# A nanobody interface on a putative pterin-4-alpha-carbinolamine dehydratase

An aspartate stands among hydrophobic side chains on a largely helical face of the target, a bacterial putative pterin-4-alpha-carbinolamine dehydratase. The binder modelled against this face is a nanobody (VHH) of 115 residues. Every binding verdict here, like every structure, comes from computation rather than experiment.

Target sequence: MEKHSAEKALMLMGSLNPNWRLNESATQITRRFEFADYHRTMAFVNAAAWVAHCEDHHPMMTHNYNYCEVSFWTHAIGGLSDNDFICAAKIDQVFDQQIPAEGVACAVA

Starting nanobody: QLQLVESGGGLVQAGGSMRLSCAASRNIEFNIVGWHRQAPGKQRELVAKIVLTLYEYADSVKGRFTISRDNTKNTVYLQMNSLKVEDTAVYYCAAAEVYGTWAYWGQGTQVTVSS

Backbone model:
């Protein structure tokens, strides 16, 4: 598992929704997701948590009644790996398609 | 589980072209996927990989090989142009799981480039 250079991180950002932000040191990506109500917010939070479980890769999530902010980085390397971007792309799909937690396929044994 | 099945290998003259296909048993859009090869007496080496929309190639094949993916068909391709005798190898389709470990492999397909 390799830590990405800022250049590679920027290239991979192009694979994600444009609302993902790379921090100044290129070690973390973050996106804020907004919802009409608490029910939809929590449905997203649960689906995102299931993605994190399936990938064995856990984001920082902060949420309230109408938003969830999701941040990815790889603790072991103090920066970003391919898996951070793969997980972020899956979270984008969950949000865009409104996939509930039980509909997320899990490949982790 | 994920099954990968390669096809398209065979005998080709140097300077020729060949396309390898890898059929996946399920959607692989969010997997890191790649082609590896192993020439006789050599270690298996990564030839090309896809991470989301980022495409990477070994220096020995840049400009000659193109990896692509059709997510509607769950299929990965390797287009090989300007083939050289040194490209002779068994080619394997692979997919990575958690933290980039190449966990799923096809059976391999032989590519033989004759001079």

Residues are numbered sequentially along each chain, not by an antibody scheme. The aspartate is target Asp82, which forms a salt bridge with binder Lys49. Of the nanobody's binding loops, CDR1 lies along the helical stretch from target Asp82 to Gln93, CDR2 spans from there to target Lys8 through Ser15, and CDR3 reaches target Met1 and Glu55 through His57. Each candidate is made from the parent, the best design up to that point, and all changes are in the binder.

## CDR2 beside the target's N-terminal helix

L54A shortens binder Leu54, which rests against target Lys8, Met11 and Leu12. It can be thought of as an upgrade to predicted binding, and it is carried forward. Ala54 keeps the contacts with Met11 and Leu12 but leaves Lys8, and binder Thr53 no longer packs against target Ser15. Lost contacts do not explain a gain, although a methyl group may sit more easily against this helix.

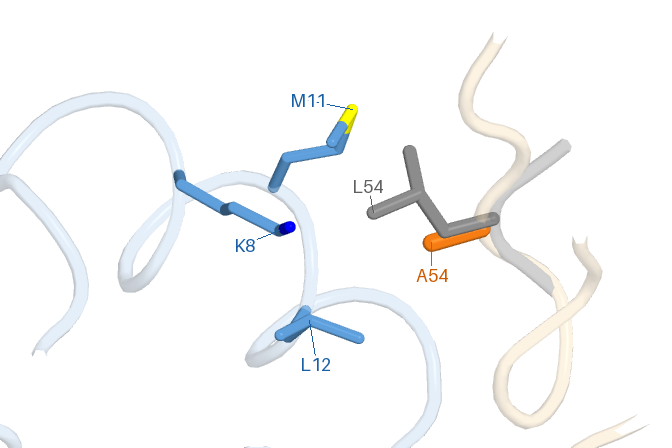
L54A with target Lys8, Met11 and Leu12, showing the old side chain in gray, the new one in orange and target residues in blue. The close-ups each come from a single predicted structure, whose polar contacts are dashed; the text goes by what most predictions agree on, which may be fewer bonds.

Y55T replaces binder Tyr55, which has no consistent contact with the target. The computed verdict is beneficial, and the parent becomes L54A+Y55T. Thr55 only grazes target Met11, so the contacts offer little explanation for the gain.

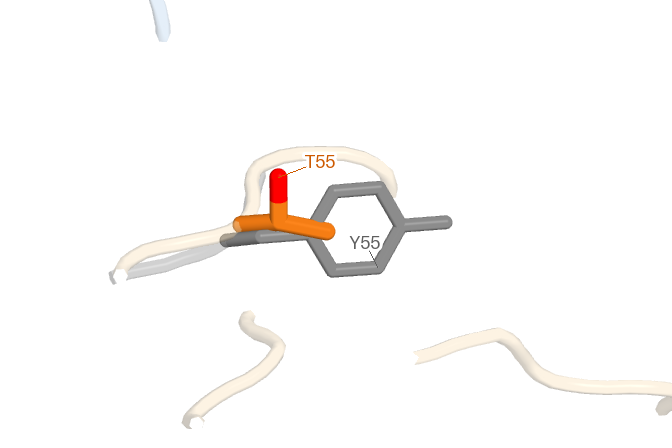
Y55T, with no target residue near enough to be drawn.

E56S removes the carboxylate of binder Glu56, the salt-bridge partner of target Lys8. Between this candidate and the parent, the predicted advantage goes to the parent by a wide margin. Ser56 makes no lasting contact with the target, probably because a short, neutral side chain has neither the reach nor the charge to pair with the lysine.

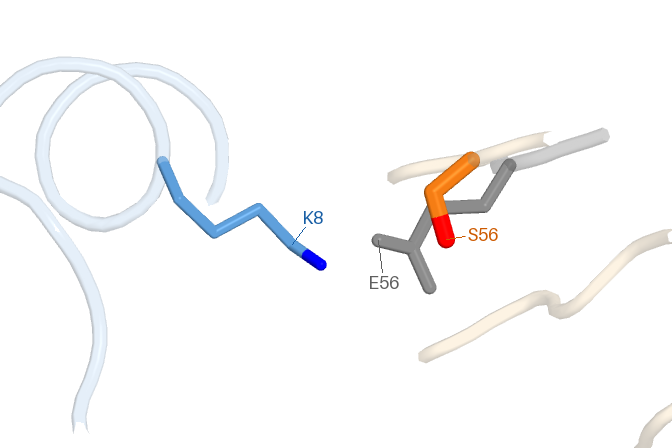
E56S beside target Lys8.

## The hydrophobic center and its borders

I32W+A54F puts aromatic rings in place of binder Ile32, which touches target Asp82 and Ile86, and binder Ala54, which touches target Met11 and Leu12. The pair amounts to a large downgrade to predicted binding and is dropped. The nanobody can no longer be placed reliably on the target. Crowding is a plausible cause, but neither ring can be blamed individually.

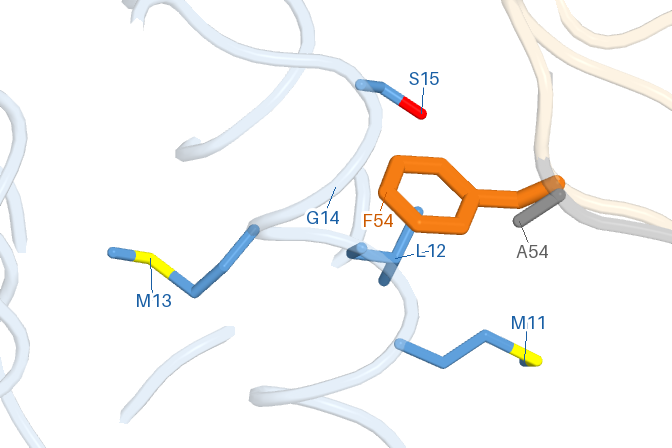
A54F from I32W+A54F, laid onto the parent's pose, with target Met11 through Ser15.

L52W enlarges binder Leu52, the CDR2 residue nestled among target Ser15, Phe85, Ile86 and Ala89. The modelled verdict is strongly detrimental, and leucine stays. No dependable binding arrangement emerges, which suggests that an indole ring fits poorly where these helices meet.

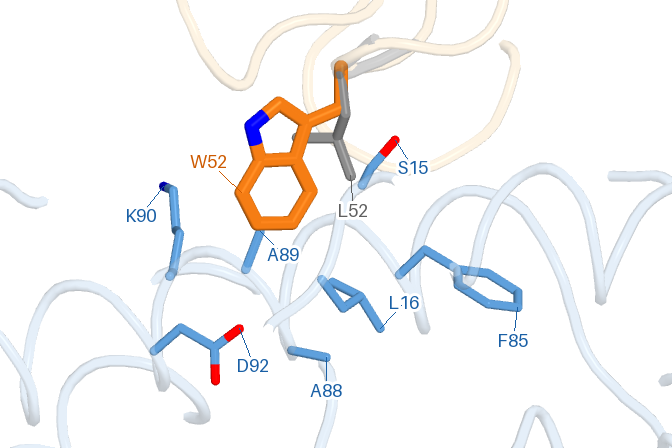
L52W laid onto the parent's pose, with target residues including Ser15, Leu16, Phe85 and Ala89.

E56P+V98I alters binder Glu56, paired with target Lys8, and binder Val98 in CDR3, which in this parent leans on target Asn83. Set against this candidate, the parent has a large computed advantage. The position of the nanobody becomes uncertain. Proline removes the charge and restricts the backbone, and E56S suggests that losing the glutamate could suffice, leaving the effect of V98I unknown.

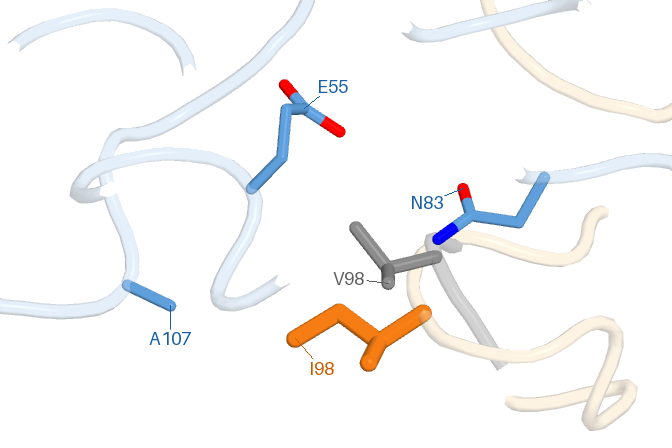
V98I from E56P+V98I, with target Glu55, Asn83 and Ala107.

L52T puts a smaller, partly polar residue where binder Leu52 meets target Ser15, Phe85, Ile86 and Ala89. This is best read as a severe downgrade to expected binding, and it is not kept. The model gives no trustworthy contacts. Threonine probably cannot fill the hydrophobic space, and together with L52W it points to a need for a side chain of about leucine's size.

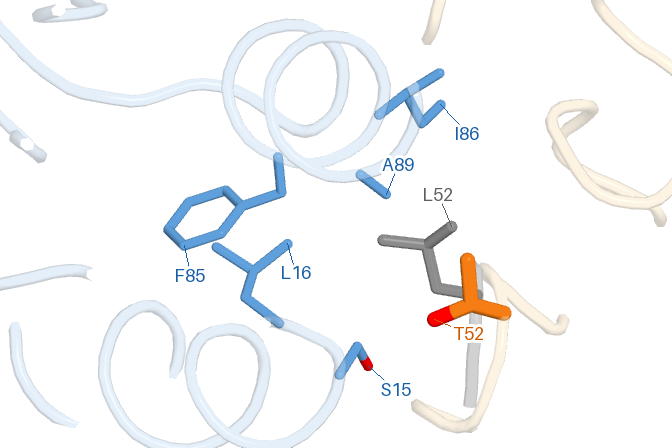
L52T laid onto the parent's pose, with target Ser15, Leu16, Phe85, Ile86 and Ala89.

I32L moves a methyl branch in binder Ile32, the CDR1 residue lying against target Asp82 and Ile86. Once evaluated, it is predicted to be strongly detrimental, so isoleucine remains. Leu32 merely brushes Asp82 and loses Ile86, while binder Val51 loses target Leu12. The isomers have much the same volume and hydrophobicity, so shape appears to be what matters.

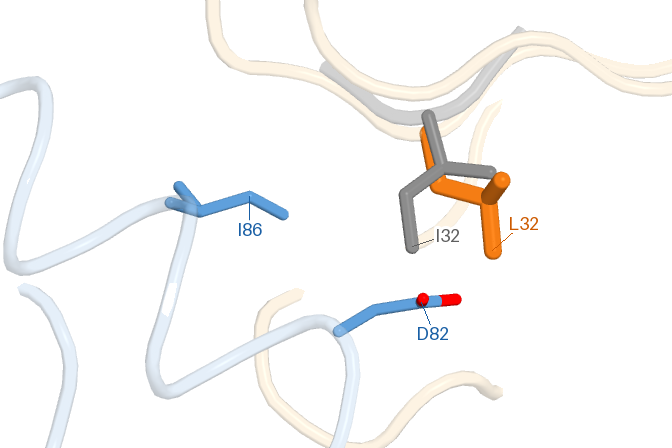
I32L with target Asp82 and Ile86.

Y99F removes the hydroxyl of binder Tyr99, a CDR3 residue that touches target Met1 and hydrogen bonds to the backbone and side chain of target Asp56. Candidate against parent is roughly a tie in predicted binding, and the parent is retained. Phe99 lies against target Met1, His57 and Asn83. Either the hydrogen bonds contribute little, or the new packing makes up for them.

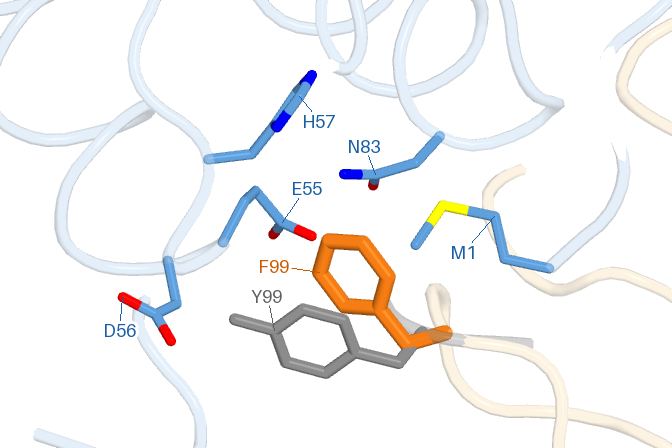
Y99F with target Met1, Glu55, Asp56, His57 and Asn83.

V51L lengthens binder Val51, which sits in CDR2 against target Leu12, Asp82 and Ile86. It counts as a downgrade to modelled binding and is set aside. Leu51 touches the same residues, while its binder neighbor Leu52 loses target Ile86. The contacts do not settle the cause, but the extra bulk may disturb a close fit.

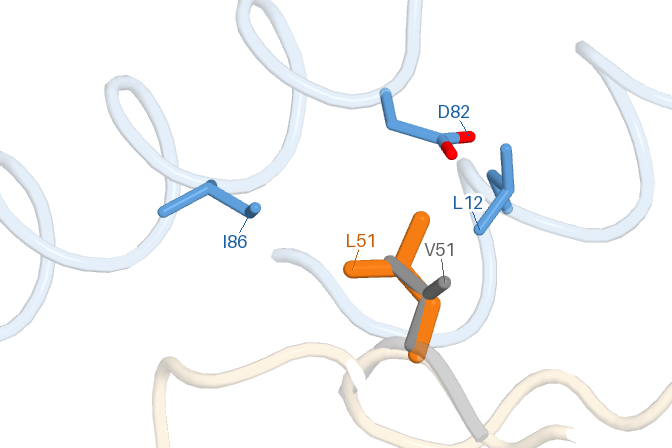
V51L with target Leu12, Asp82 and Ile86.

F30L+V51L combines the same change at Val51 with the replacement of binder Phe30, whose ring in CDR1 covers target Ala89, Lys90 and Gln93. The computed verdict is heavily detrimental, and the parent stands. The complex has no well-defined geometry. Because the loss is greater than with V51L alone, removing the ring probably adds a cost of its own.

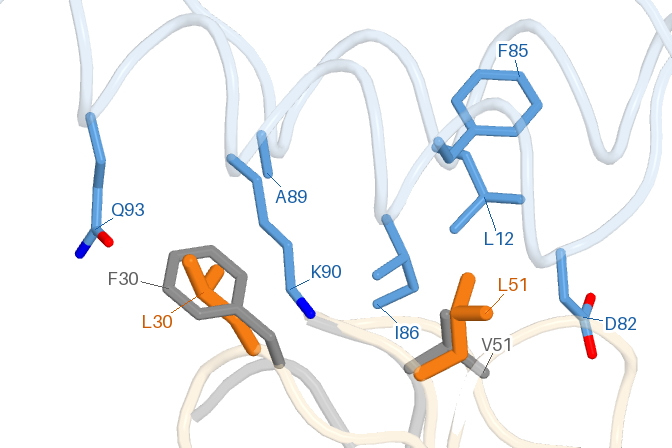
F30L+V51L with target Leu12, Asp82, Phe85, Ile86, Ala89, Lys90 and Gln93.

## Charged positions and the flanking loops

K49L neutralizes binder Lys49, which pairs with target Asp82 but also lies near the like charge of target Lys8. In predicted binding, the comparison goes to the parent by far. No reliable placement is found for the candidate. The salt bridge is probably worth more than any relief from repulsion, particularly as a covered aspartate is costly to leave without a partner.

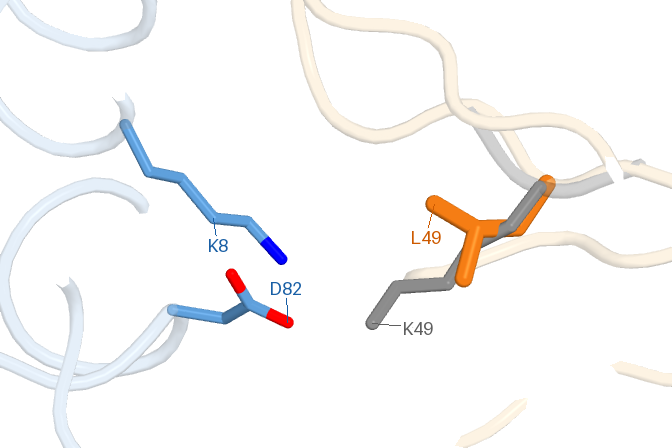
K49L laid onto the parent's pose, with target Lys8 and Asp82.

V51R+A54D brings charges to binder Val51, which contacts target Leu12, Asp82 and Ile86, and to binder Ala54, next to target Met11 and Leu12. It represents a large downgrade to computed binding and is discarded. The nanobody adopts a different pose, in which Arg51 forms a salt bridge with target Glu55 and touches Ile86, while Asp54 has no stable partner. Charge may be ill suited to these mostly nonpolar surroundings, though the two changes cannot be separated.

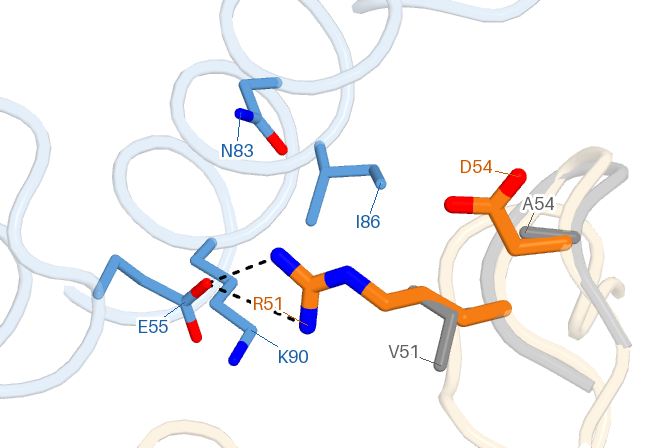
V51R+A54D, with the parent laid onto the new pose, beside target Glu55, Asn83, Ile86 and Lys90.

F30I+V98N replaces binder Phe30, on target Ala89, Lys90 and Gln93, and binder Val98, on target Asn83. The predicted verdict is strongly detrimental, and neither change is kept. The modelled complex is too uncertain for contacts to be assigned. Loss of the flat ring may be responsible, but the polar asparagine could also contribute.

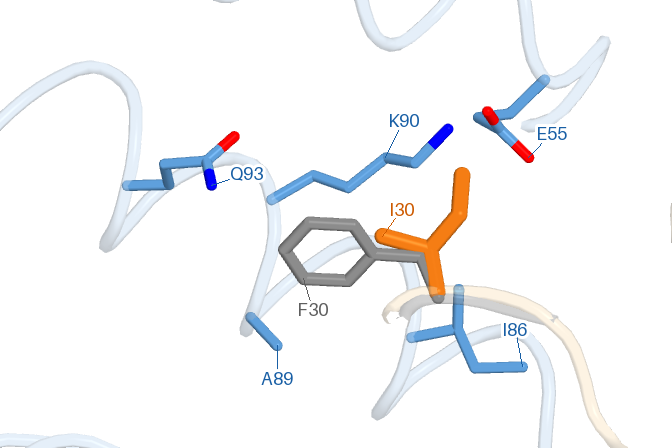
F30I from F30I+V98N, laid onto the parent's pose, with target Glu55, Ile86, Ala89, Lys90 and Gln93.

E56G deletes the side chain through which binder Glu56 reaches target Lys8. Compared with this candidate, the parent holds a wide lead in expected binding. The nanobody finds no convincing position. Glycine may loosen the backbone, but the simplest inference, shared with the serine and proline candidates, is that the salt bridge is needed.

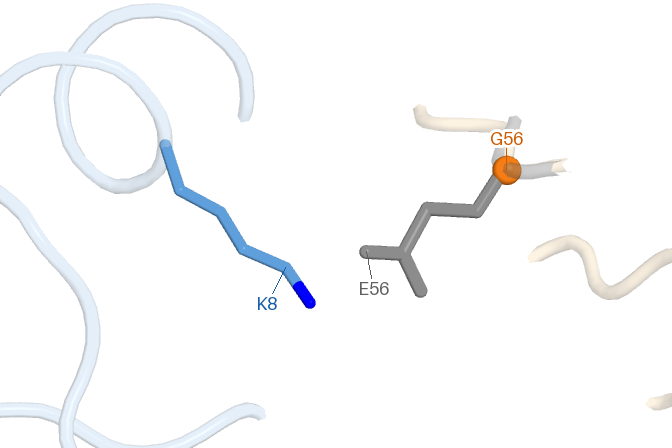
E56G laid onto the parent's pose, with target Lys8.

L52E introduces a carboxylate where binder Leu52 contacts target Ser15, Phe85, Ile86 and Ala89. It can be regarded as a steep downgrade to predicted binding, and the parent is unchanged. No credible binding mode results. Burying glutamate here would probably strip away its water without supplying a countercharge.

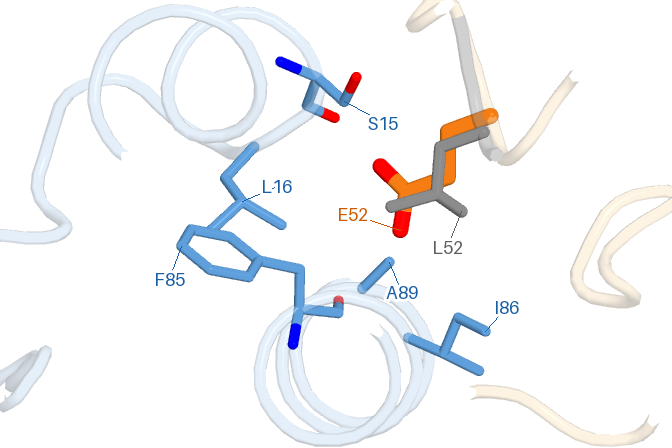
L52E laid onto the parent's pose, with target Ser15, Leu16, Phe85, Ile86 and Ala89.

F30I+E56D takes the ring of binder Phe30 off target Ala89, Lys90 and Gln93, and shortens binder Glu56, the partner of target Lys8. On computation the verdict is severely detrimental, and the pair is dropped. The orientation of the nanobody is unresolved. Aspartate keeps the charge and may lack the reach, but F30I could equally account for the result.

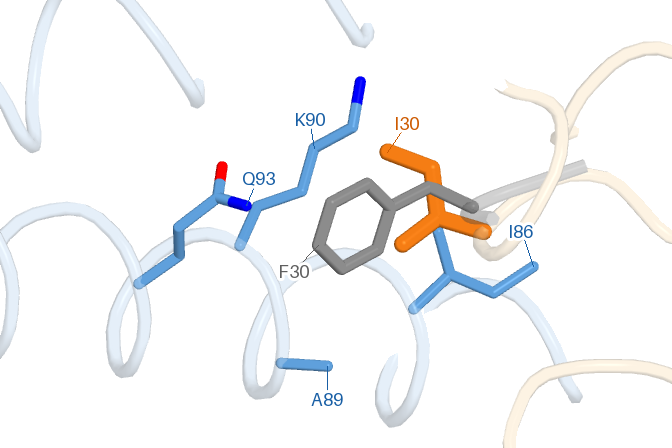
F30I from F30I+E56D, laid onto the parent's pose, with target Ile86, Ala89, Lys90 and Gln93.

V98K+Y99A changes binder Val98, which touches target Asn83, and binder Tyr99, which touches target Met1 and hydrogen bonds to target Asp56. Against the parent, the predicted advantage lies with the candidate, and both changes are carried forward. Lys98 hydrogen bonds to the backbone of target Glu55, and Ala99 keeps Met1 while its own backbone hydrogen bonds to Asn83. Binder Leu52 loses target Ile86. The new bonds may seat CDR3 better, but neither change can be credited alone.

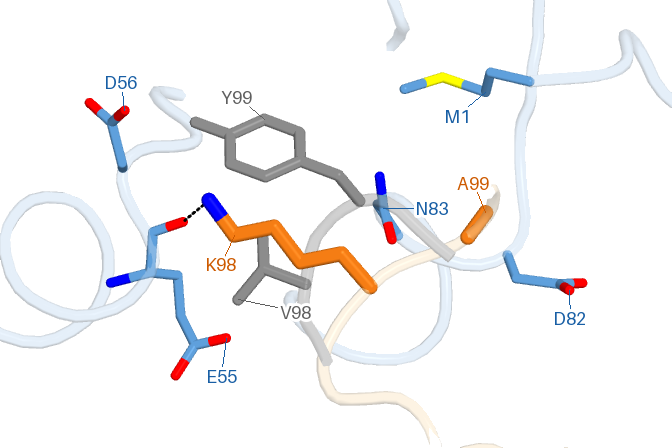
V98K+Y99A, with the previous parent laid onto the new pose, beside target Met1, Glu55, Asp56, Asp82 and Asn83.

F30L, made on its own, replaces the ring that binder Phe30 spreads over target Ala89, Lys90 and Gln93. It should be seen as a large downgrade to predicted binding, and phenylalanine stays. Leu30 reaches only Lys90, and binder Lys98 loses its hydrogen bond to target Glu55. Hydrophobicity alone seems insufficient here, and the breadth of the ring is probably what suits this surface.

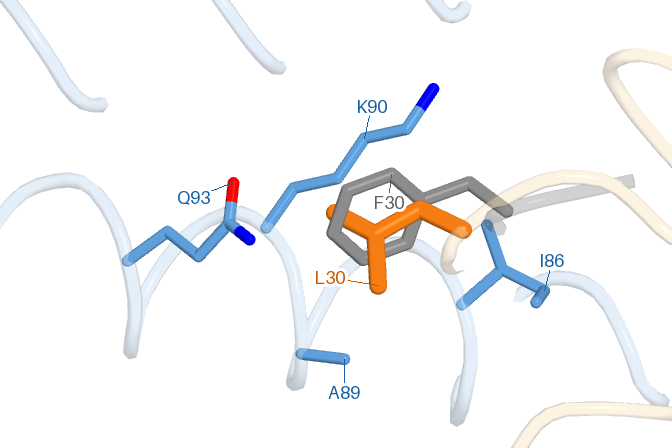
F30L with target Ile86, Ala89, Lys90 and Gln93.

## The interface as a whole

The best design overall is L54A+Y55T+V98K+Y99A. Its predicted binding is far better than that of the starting nanobody, and its interface is modelled with confidence.

Final nanobody: QLQLVESGGGLVQAGGSMRLSCAASRNIEFNIVGWHRQAPGKQRELVAKIVLTATEYADSVKGRFTISRDNTKNTVYLQMNSLKVEDTAVYYCAAAEKAGTWAYWGQGTQVTVSS

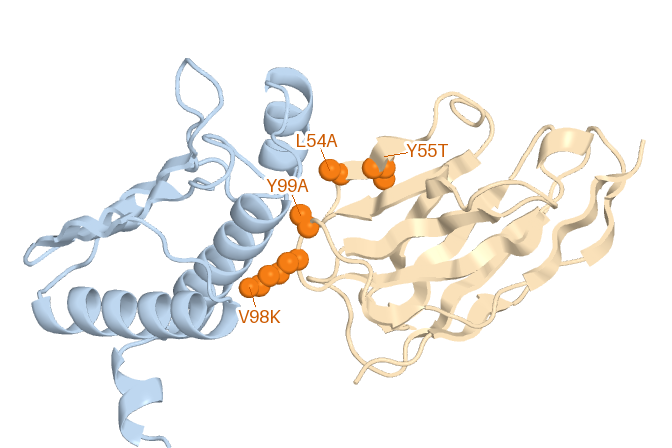
The final complex, with the target in pale blue, the binder in pale orange and the side chains that differ from the start as orange spheres.

The predictions favor a closely fitted hydrophobic center. In the binder, this means an aromatic Phe30 over target Ala89, Lys90 and Gln93, beta-branched Ile32 and Val51 against target Asp82 and Ile86, and a medium-sized, nonpolar Leu52 among target Ser15, Phe85 and Ala89. They also favor complementary charges beside that center, with binder Lys49 facing target Asp82 and binder Glu56 facing target Lys8. Binder Thr53 hydrogen bonds to target Ser15, although no candidate tests its importance.

The predicted gains lie at the edges. Alanine is preferred to leucine at binder position 54, beside target Met11 and Leu12, and threonine to tyrosine at binder position 55. In CDR3, Lys98 and Ala99 are favored as a pair, making hydrogen bonds that involve backbone atoms with target Glu55 and Asn83.

The predictions argue against removing either salt bridge, trading the ring at binder position 30 for an aliphatic side chain, or making binder position 52 bulky, small and polar, or charged. Even conservative changes to leucine at binder positions 32 and 51 are disfavored, so the center of this site appears to need matching shape as well as hydrophobic character.